# Designing a nanobody against a DUF1905 domain-containing protein

The target is a DUF1905 domain-containing protein from Nocardioides.

Target sequence: MESAAAGGEPDGGGTWEFEAEPWPYETGSWVFVTLPEDVDEEVRLLSGPRRGFGSVRVEVSCGSSTWSTSVFPSADGFVLPLKAAVRRAELLEVGSPARFTLRLL

Starting nanobody, numbered sequentially along the chain: QVQLQESGGGLVQAGGSLRLSCAASGNTSSIEALGWYRQAPGKEREFVAAILGPGITNYADSVKGRFTISRDNAKNTVYLQMNSLKPEDTAVYYCASEDGRYWGQGTQVTVSS

A model of the two together, with the target as the first chain:
Amino acid sequence: MESAAAGGEPDGGGTWEFEAEPWPYETGSWVFVTLPEDVDEEVRLLSGPRRGFGSVRVEVSCGSSTWSTSVFPSADGFVLPLKAAVRRAELLEVGSPARFTLRLL
Amino acid sequence: QVQLQESGGGLVQAGGSLRLSCAASGNTSSIEALGWYRQAPGKEREFVAAILGPGITNYADSVKGRFTISRDNAKNTVYLQMNSLKPEDTAVYYCASEDGRYWGQGTQVTVSS
């Protein structure tokens, strides 16, 4: 089984596909995935100098959904928030891995 | 429209502490992340700390371990606890939204040696 951080290929300038498990922030309505370590490292490398809050604008695809958002830096790497509408549309559940495509904007 | 109001600035001796507050009001439901910048006279504005949603945080290297950002969602307020203050921390501190659209008017922090 290949690593969830498949690969940081420079083709297309910053697109990655990975598997990640949604996790909840405490008991609230916020749910995230954490980028796998090597995807995280490549996003940091390819997104250029940190600006603003250090977040990076991305387009994300999962199943039939595609949306724009930001990945936000944390102690454990970049985290990607999953909005309730996307979670409902794609049946994303805490503890169940899902496959994401992430593209730098 | 969103309004951001800072408070808690003042004069403090080196080694001391201050707590800044940023109260958000208005149509705040679209604002996922809030944070702090600071600007000293003659210098560029620089990032200090930010908080996403309930508690995902990020800090500038110069303040890690000394400053803590937190959020009270019930009060729609973000805090910056500043410990072990240094003269280099002297600046006007601004609360801002992630997209840079909304800014407070700033609160002065002065750290004397």
């Amino acid at each position: 089984m290949e690593s969830a951080a498949a690969g940081g290929e420079p083709d297309g300038g910053g697109t990655w596909e990975f598997e990640a498990e949604p996790w909840p922030y405490e008991t609230g309505s916020w749910v995230f995935v954490t980028l796998p370590e090597d995807v995280d490292e490549e996003v940091r490398l390819l997104s250029g100098p940190r600006r603003g809050f250090g977040s990076v604008r991305v387009e994300v695809s999962c199943g039939s959904s595609t949306w724009s958002t930001s990945v936000f830096p944390s102690a454990d790497g970049f985290v990607l928030p999953l909005k309730a509408a996307v979670r409902r549309a794609e049946l994303l559940e805490v503890g169940s891995p899902a496959r994401f495509t992430l593209r730098l904007l | 429209q969103v309004q951001l109001q800072e408070s808690g600035g003042g004069l403090v001796q080196a080694g001391g502490s201050l707590r800044l507050s940023c109260a958000a009001s208005g149509n705040t439901s679209s604002i996922e992340a809030l944070g702090w910048y600071r600007q000293a006279p003659g210098k560029e504005r620089e990032f200090v700390a930010a908080i996403l949603g309930p508690g995902i945080t990020n800090y500038a290297d110069s303040v890690k371990g000394r400053f803590t950002i937190s959020r009270d969602n019930a009060k729609n307020t973000v805090y910056l606890q500043m410990n072990s203050l240094k003269p280099e921390d002297t600046a006007v501190y601004y609360c801002a939204s992630e997209d840079g659209r909304y800014w407070g008017q700033g609160t002065q922090v002065t750290v004397s040696s």

All structures and binding outcomes here come from computational prediction, and none has been measured.

## CDR2 and the base of CDR1

Is editing the binder's Leu52 to Asp likely to hurt the interaction? Yes, the prediction is far worse. Leu52, in CDR2, rests against the target's Phe32 and Phe72, whereas the mutant has no reliable modelled placement. A carboxylate is probably costly to bury against aromatic rings. The starting design remains the parent sequence.

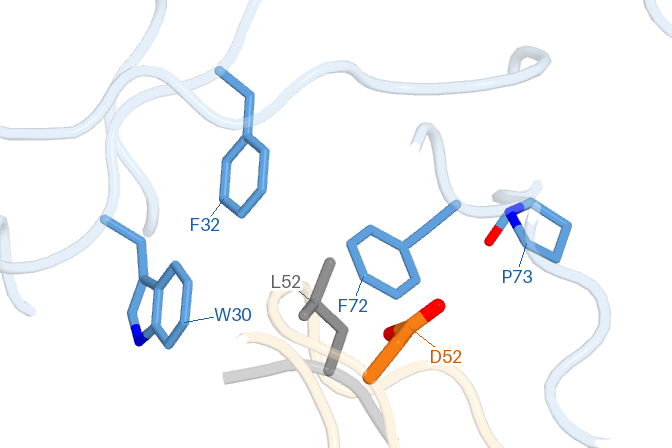
Leu52 to Asp, with the old side chain gray, the new one orange and the target's Trp30, Phe32, Phe72 and Pro73 blue. The close-ups each come from a single predicted structure, whose polar contacts are dashed; the text follows the consensus of the predictions, so the two can differ.

Is the mutant combining Leu34 to Phe, Gly53 to Asp and Ser97 to Thr an improvement? No, it is predicted to be a large step backward. In the parent sequence, Leu34 (CDR1) and Ser97 (CDR3) graze the target's Phe53, while Gly53 (CDR2) grazes the target's Trp30. The mutant's placement is uncertain, and no single edit can be blamed.

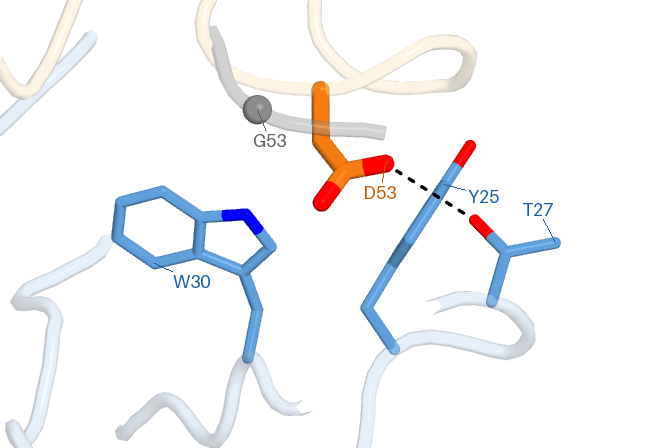
Gly53 to Asp, with the target's Tyr25, Thr27 and Trp30.

How does Leu34 to Arg alter recognition of the target? Predicted recognition worsens sharply, and no convincing complex forms. Leu34 hardly meets the target's Phe53, so lost contact explains little. This position usually faces a nanobody's core, where a charge could unsettle the fold.

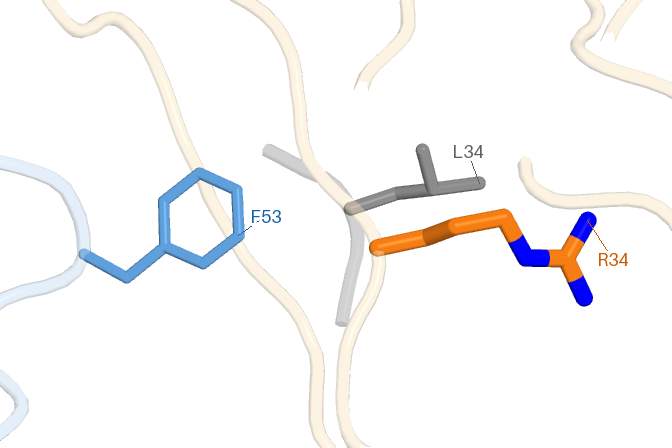
Leu34 to Arg, with the target's Phe53.

Is binding enhanced by Ala33 to Pro? No, predicted binding is essentially unaltered. Proline keeps this CDR1 position against the target's Phe53 and adds Phe72, but the neighbouring binder residue Glu32 loses the target's Trp30. The gain and loss may cancel, and alanine stays.

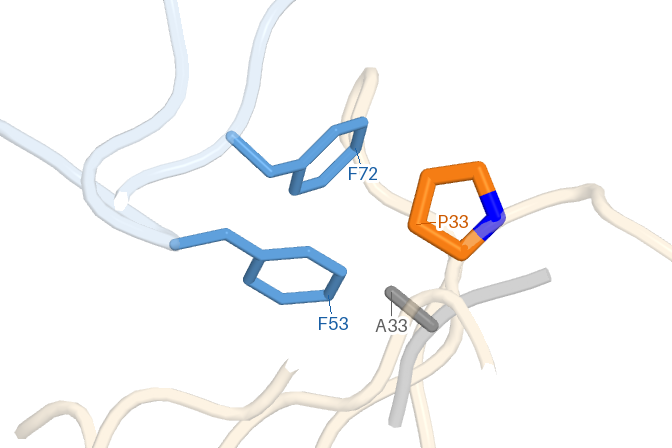
Ala33 to Pro, with the target's Phe53 and Phe72.

## The loops facing the target's aromatic strands

Judge the mutant with Glu32 to Leu and Arg101 to Lys: does binding drop? No, predicted binding climbs. Glu32 lies against the target's Trp30 and forms a salt bridge with its Lys83. Leucine gives up the bridge but touches Trp30, Phe72 and Pro81, while the binder's Glu98 gains a hydrogen bond to the target's Ser70. Position 101, in CDR3, makes no lasting contact either way. Better nonpolar packing is a plausible explanation, though the edits are not tested separately. Both enter the parent sequence.

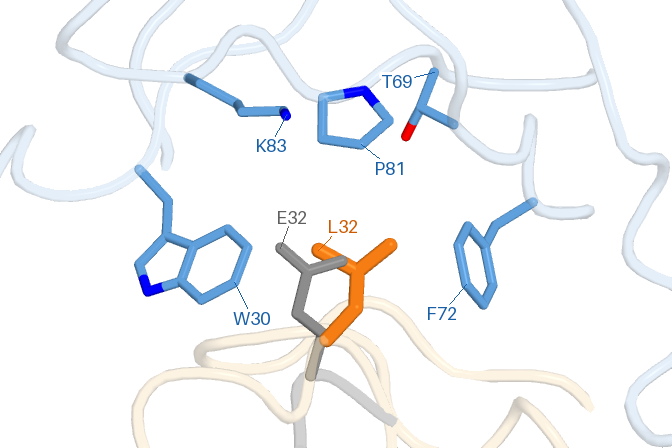
Glu32 to Leu, with the target's Trp30, Thr69, Phe72, Pro81 and Lys83.

Could Ala33 to Val, Leu34 to Tyr and Ile56 to Leu together weaken the interaction? Yes, they are expected to weaken it greatly. Positions 33 and 34 keep their contacts, but CDR2 position 56 retains only the target's Tyr25, losing Phe32 and Val79. The binder's Tyr37 gains a hydrogen bond to the backbone of the target's Phe53, while its Glu98 loses one to the target's Ser55. Thinner packing or crowding around Tyr34 may be responsible.

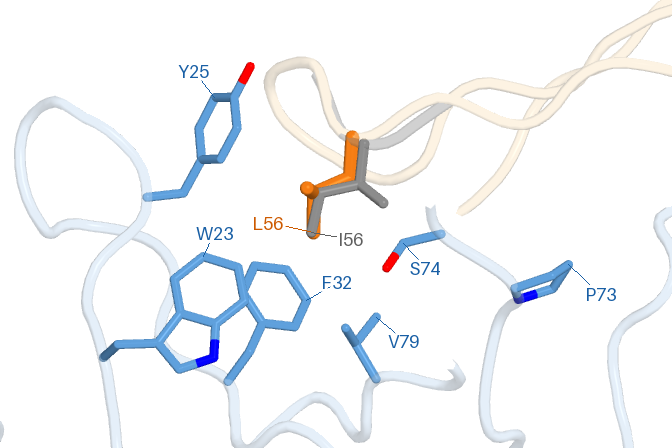
Ile56 to Leu, with the target's Tyr25, Phe32 and Val79.

Are Gly53 to Pro, Pro54 to Phe and Ser97 to Thr likely to hurt the interaction? No, together they are predicted to help greatly. The binder shifts, and its position 53 goes from brushing the target's Trp30 to resting on Phe72. Where Pro54 touched the target's Tyr25 and Trp30, phenylalanine nestles among Trp23, Tyr25, Phe32, Ser74 and Val79. Its backbone also takes over a hydrogen bond to Tyr25 from the binder's Gly55.

Elsewhere, the backbone of the binder's Ser29 bonds to the target's Trp30, and Thr97, like serine, only grazes the target's Phe53. Filling a largely aromatic patch plausibly helps, but the credit belongs to the combination. All three edits are carried forward.

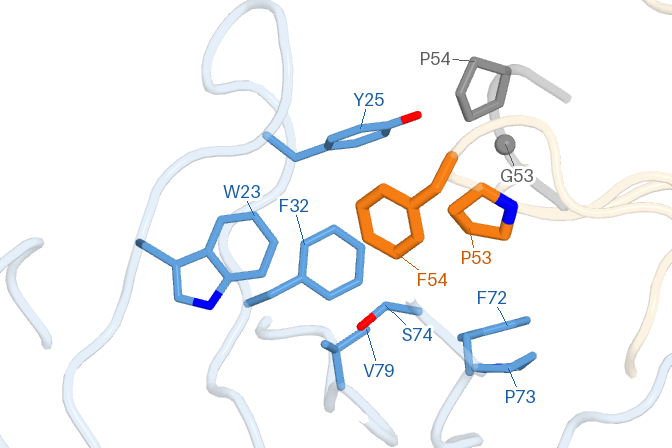
Pro54 to Phe and Gly53 to Pro, with the old binder laid onto the new pose beside the target's Trp23, Tyr25, Phe32, Phe72 and Val79.

Does the mutant with Pro53 to Arg, Thr97 to Lys and Asp99 to Tyr improve on the parent sequence? No, the prediction is a major setback, with no dependable placement. Pro53 had rested on the target's Phe72, while Thr97 and Asp99 in CDR3 skimmed the target's Phe53 and Arg57, respectively. Long, charged side chains may suit these aromatic surroundings poorly, but the individual effects are unknown.

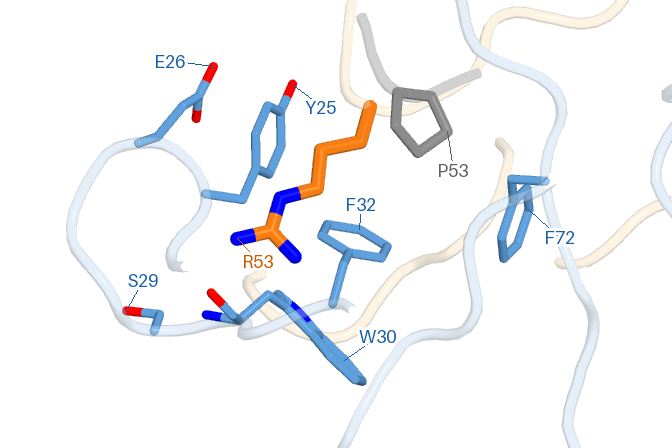
Pro53 to Arg, laid onto the earlier design's pose, with the target's Tyr25, Trp30, Phe32 and Phe72.

How do Ser30 to Arg, Leu32 to Asn and Asp99 to Gly alter recognition? Modelled recognition becomes much worse. Asn32 keeps the target's Phe72 and Pro81 but loses its Trp30 and Phe32. Arg30, in CDR1, loses serine's faint contact with the target's Trp30, and Gly99 still skims its Arg57. The backbone hydrogen bonds from the binder's Ser29 and Phe54 also disappear. A small polar residue at 32 probably covers this surface poorly, though the other edits may contribute.

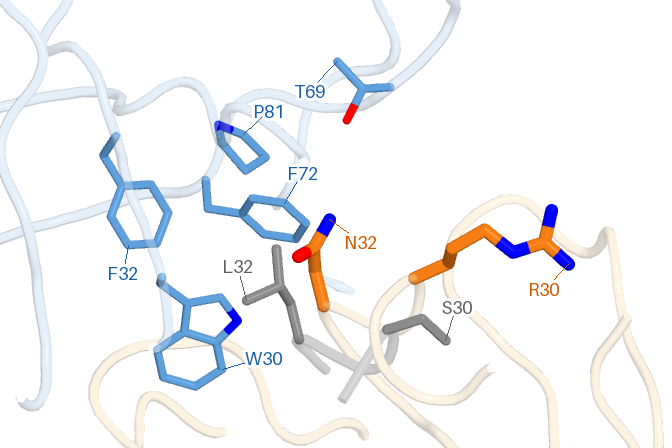
Leu32 to Asn and Ser30 to Arg, with the target's Trp30, Phe32, Phe72 and Pro81.

Does Leu34 to Met enhance binding? No, computed binding is about the same, so leucine stays. Both residues only brush the target's Phe53. A flexible, nonpolar chain of similar size can presumably fill the same space, which arginine or an aromatic ring may not.

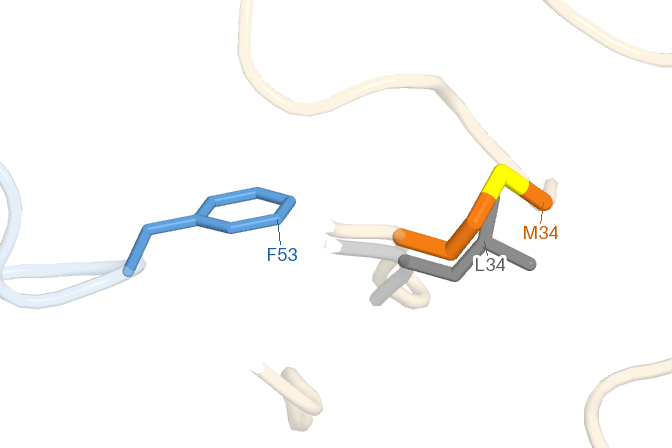
Leu34 to Met, with the target's Phe53.

Consider Phe54 to Leu, Glu98 to Met and Asp99 to Gln: does binding drop? Yes, predicted binding drops steeply. Leu54 keeps the target's Trp23 and Tyr25 but loses Phe32, Ser74, Val79 and the backbone bond to Tyr25. Met98, in CDR3, still touches the target's Phe53 and Phe72, but lacks glutamate's hydrogen bonds to Ser55 and Ser70 and its salt bridge with Arg57. Gln99 makes only glancing contacts. Losses in either loop could explain the decline.

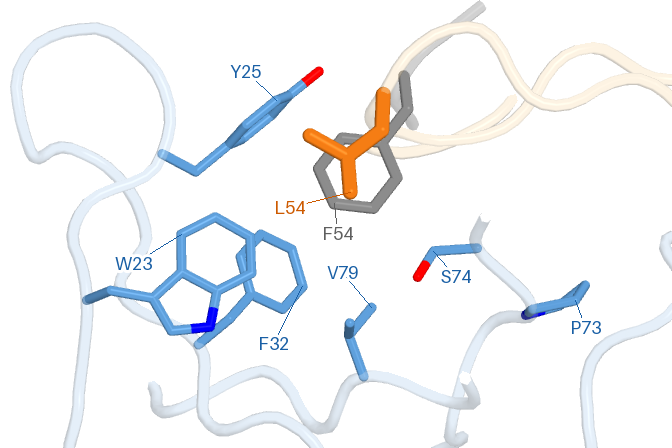
Phe54 to Leu, with the target's Trp23, Tyr25, Phe32, Ser74 and Val79.

Could Leu32 to Asp, Leu34 to Met and Phe54 to Thr weaken the interaction? Yes, the prediction is weaker. Asp32 forms a salt bridge with the target's Lys83 and a hydrogen bond to Thr69, but loses the target's Phe32 and Pro81. Thr54 keeps the backbone bond to the target's Tyr25 and adds a bond to the Pro73 backbone, yet of phenylalanine's packing partners it retains only Ser74. Since Met34 alone is neutral, the likely lesson is that these polar bonds do not repay the lost nonpolar packing.

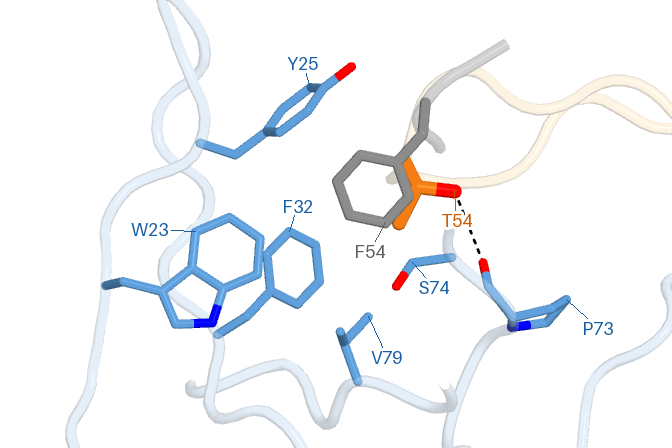
Phe54 to Thr, with the target's Trp23, Tyr25, Pro73 and Ser74.

## CDR1 beside the target's Phe53 and Trp30

Would Gly35 to Ser be likely to hurt the interaction? Yes, the modelled cost is large. Glycine, at the end of CDR1, scarcely touches the target's Phe53, whereas serine presses against it. The binder's framework Tyr37 loses that ring, and its Phe54 loses the backbone bond to the target's Tyr25. Even a small side chain seems to intrude on the space the target's Phe53 needs.

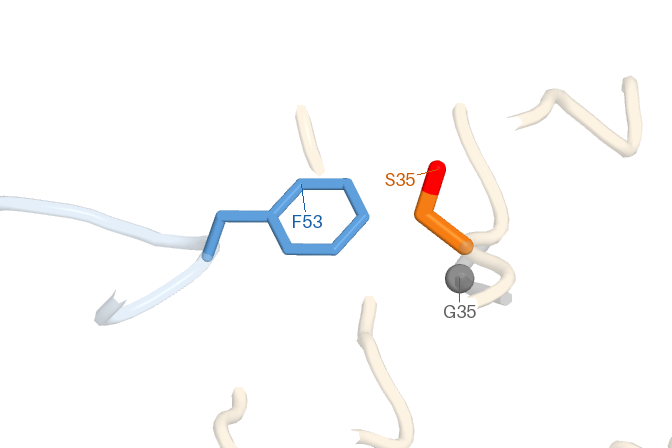
Gly35 to Ser, with the target's Phe53.

Is the Leu32 to Trp mutant an improvement over the parent sequence? Yes, it is a predicted improvement. Tryptophan keeps the target's Trp30, Phe72 and Pro81 and adds Lys83. It gives up the target's Phe32, but the binder's Pro53 now reaches both that residue and Trp30, and its Ala33 reaches the target's Phe72. The broad ring probably covers this patch better, enough to outweigh lost hydrogen bonds to the target's Tyr25 and Ser55. Trp32 joins the parent sequence.

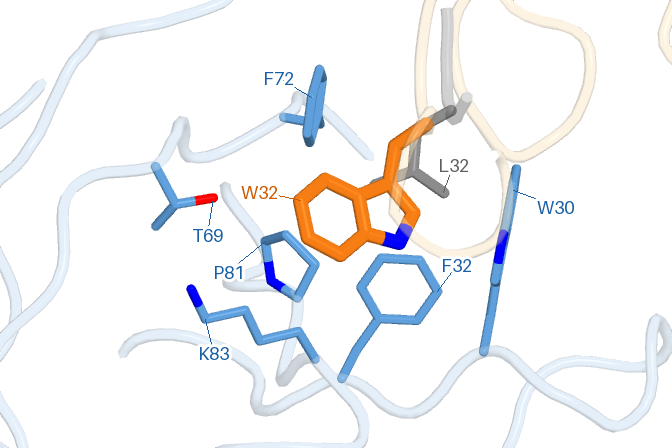
Leu32 to Trp, with the target's Trp30, Phe72, Pro81 and Lys83.

## Around the target's Phe53 loop

How do Gly35 to Phe and Leu52 to Ile change recognition? Predicted recognition deteriorates badly, leaving no trustworthy complex. In the parent sequence, Leu52 lies against the target's Phe53, Phe72 and Pro73, and Gly35 borders the same Phe53. Given the serine result, crowding at 35 is a likely cause, although isoleucine's different branching may also matter.

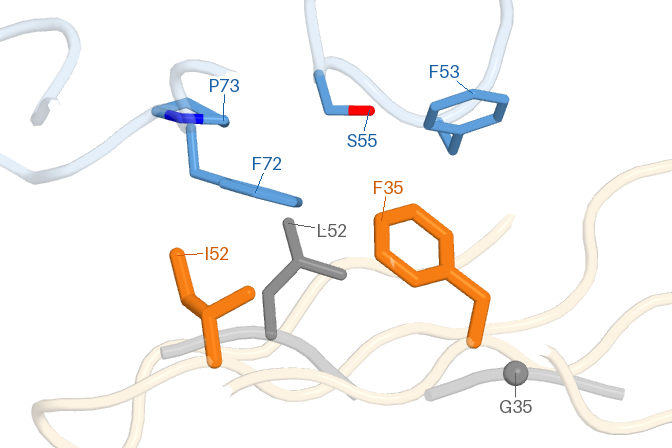
Leu52 to Ile and Gly35 to Phe, with the target's Phe53, Phe72 and Pro73.

Is binding enhanced by Gly35 to Trp with Glu98 to Ser? No, predicted binding is greatly diminished, and the placement is unreliable. Tryptophan probably fills the room glycine leaves for the target's Phe53. Serine may also be too short to reproduce Glu98's contacts with the target's Phe53, Ser70 and Phe72.

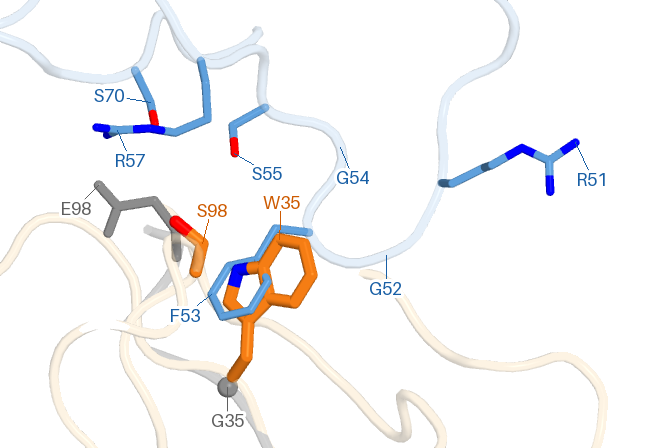
Glu98 to Ser and Gly35 to Trp, laid onto the earlier design's pose, with the target's Phe53, Ser55, Arg57 and Ser70.

Take Asn58 to Ile with Asp99 to Asn: does binding drop? Yes, it drops in the prediction. Asn58, in CDR2, hydrogen-bonds to the backbone of the target's Phe53, whereas isoleucine can only lean on that residue. The binder's Ile56 also loses the target's Pro73. Asn99 stays against the target's Arg57 but lacks aspartate's complementary charge. Either the lost bond or the lost charge could matter.

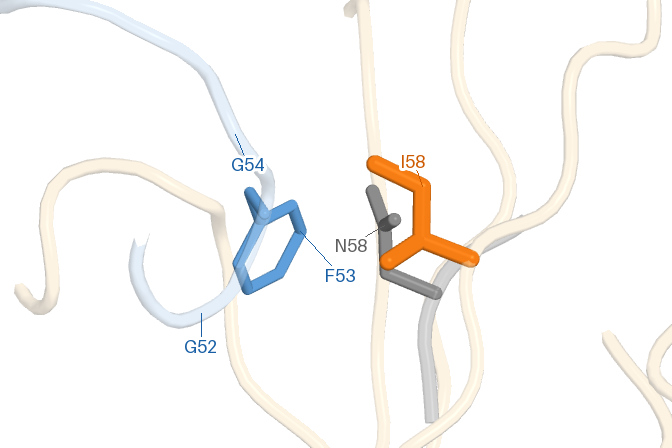
Asn58 to Ile, with the target's Gly52, Phe53 and Gly54.

Could Glu98 to Ile weaken the interaction? Yes, it is expected to weaken it severely, and the mutant finds no credible placement. Glu98 lies along the target's Phe53, Ser70 and Phe72, and in earlier parent sequences it bonds to the target's Ser55, Ser70 and Arg57. This partly polar site probably suits a long chain with an acidic tip, consistent with the poor predictions for mutants carrying methionine or serine here.

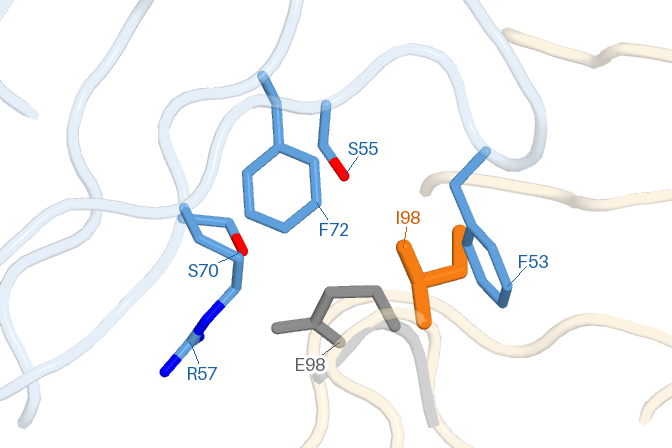
Glu98 to Ile, laid onto the earlier design's pose, with the target's Phe53, Ser55, Arg57, Ser70 and Phe72.

## What the target wants from a binder

The best design carries Glu32 to Trp, Gly53 to Pro, Pro54 to Phe, Ser97 to Thr and Arg101 to Lys. Its interface is confidently modelled, and its predicted binding is far better than the starting design's.

Final sequence: QVQLQESGGGLVQAGGSLRLSCAASGNTSSIWALGWYRQAPGKEREFVAAILPFGITNYADSVKGRFTISRDNAKNTVYLQMNSLKPEDTAVYYCATEDGKYWGQGTQVTVSS

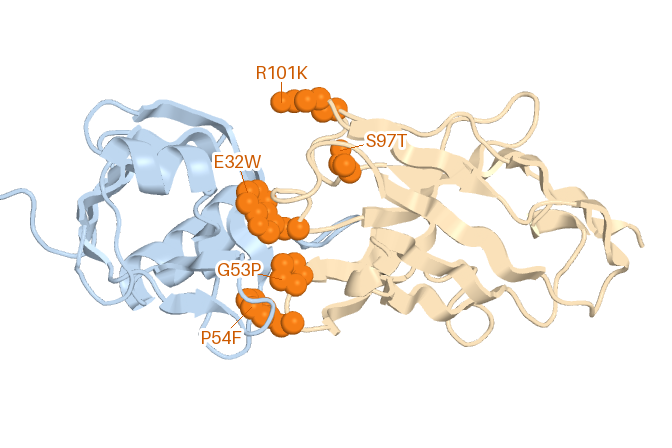
The final complex, with the target pale blue, the binder pale orange and the side chains that differ from the start as orange spheres.

The predictions favor broad nonpolar coverage of the target's aromatic strands. The binder's Trp32 covers the target's Trp30, Phe72 and Pro81, and its Phe54 sits among the target's Trp23, Tyr25, Phe32 and Val79. The binder's Leu52 and Pro53 add packing on the target's Phe72.

They also favor an open cradle for the target's Phe53, lined by the binder's Ala33, Tyr37, Phe47, Ala50 and Leu52, with Gly35 leaving room. The preferred polar residues on the binder are Glu98 and, less certainly, Asn58 and Asp99. Its position 34 accepts leucine or methionine, while Thr97 and Lys101 have no demonstrated benefit of their own.

On the binder, the predictions argue against any side chain at 35, charge at 34 or 52, a nonpolar replacement at 98, and trading the large rings at 32 and 54 for small polar groups.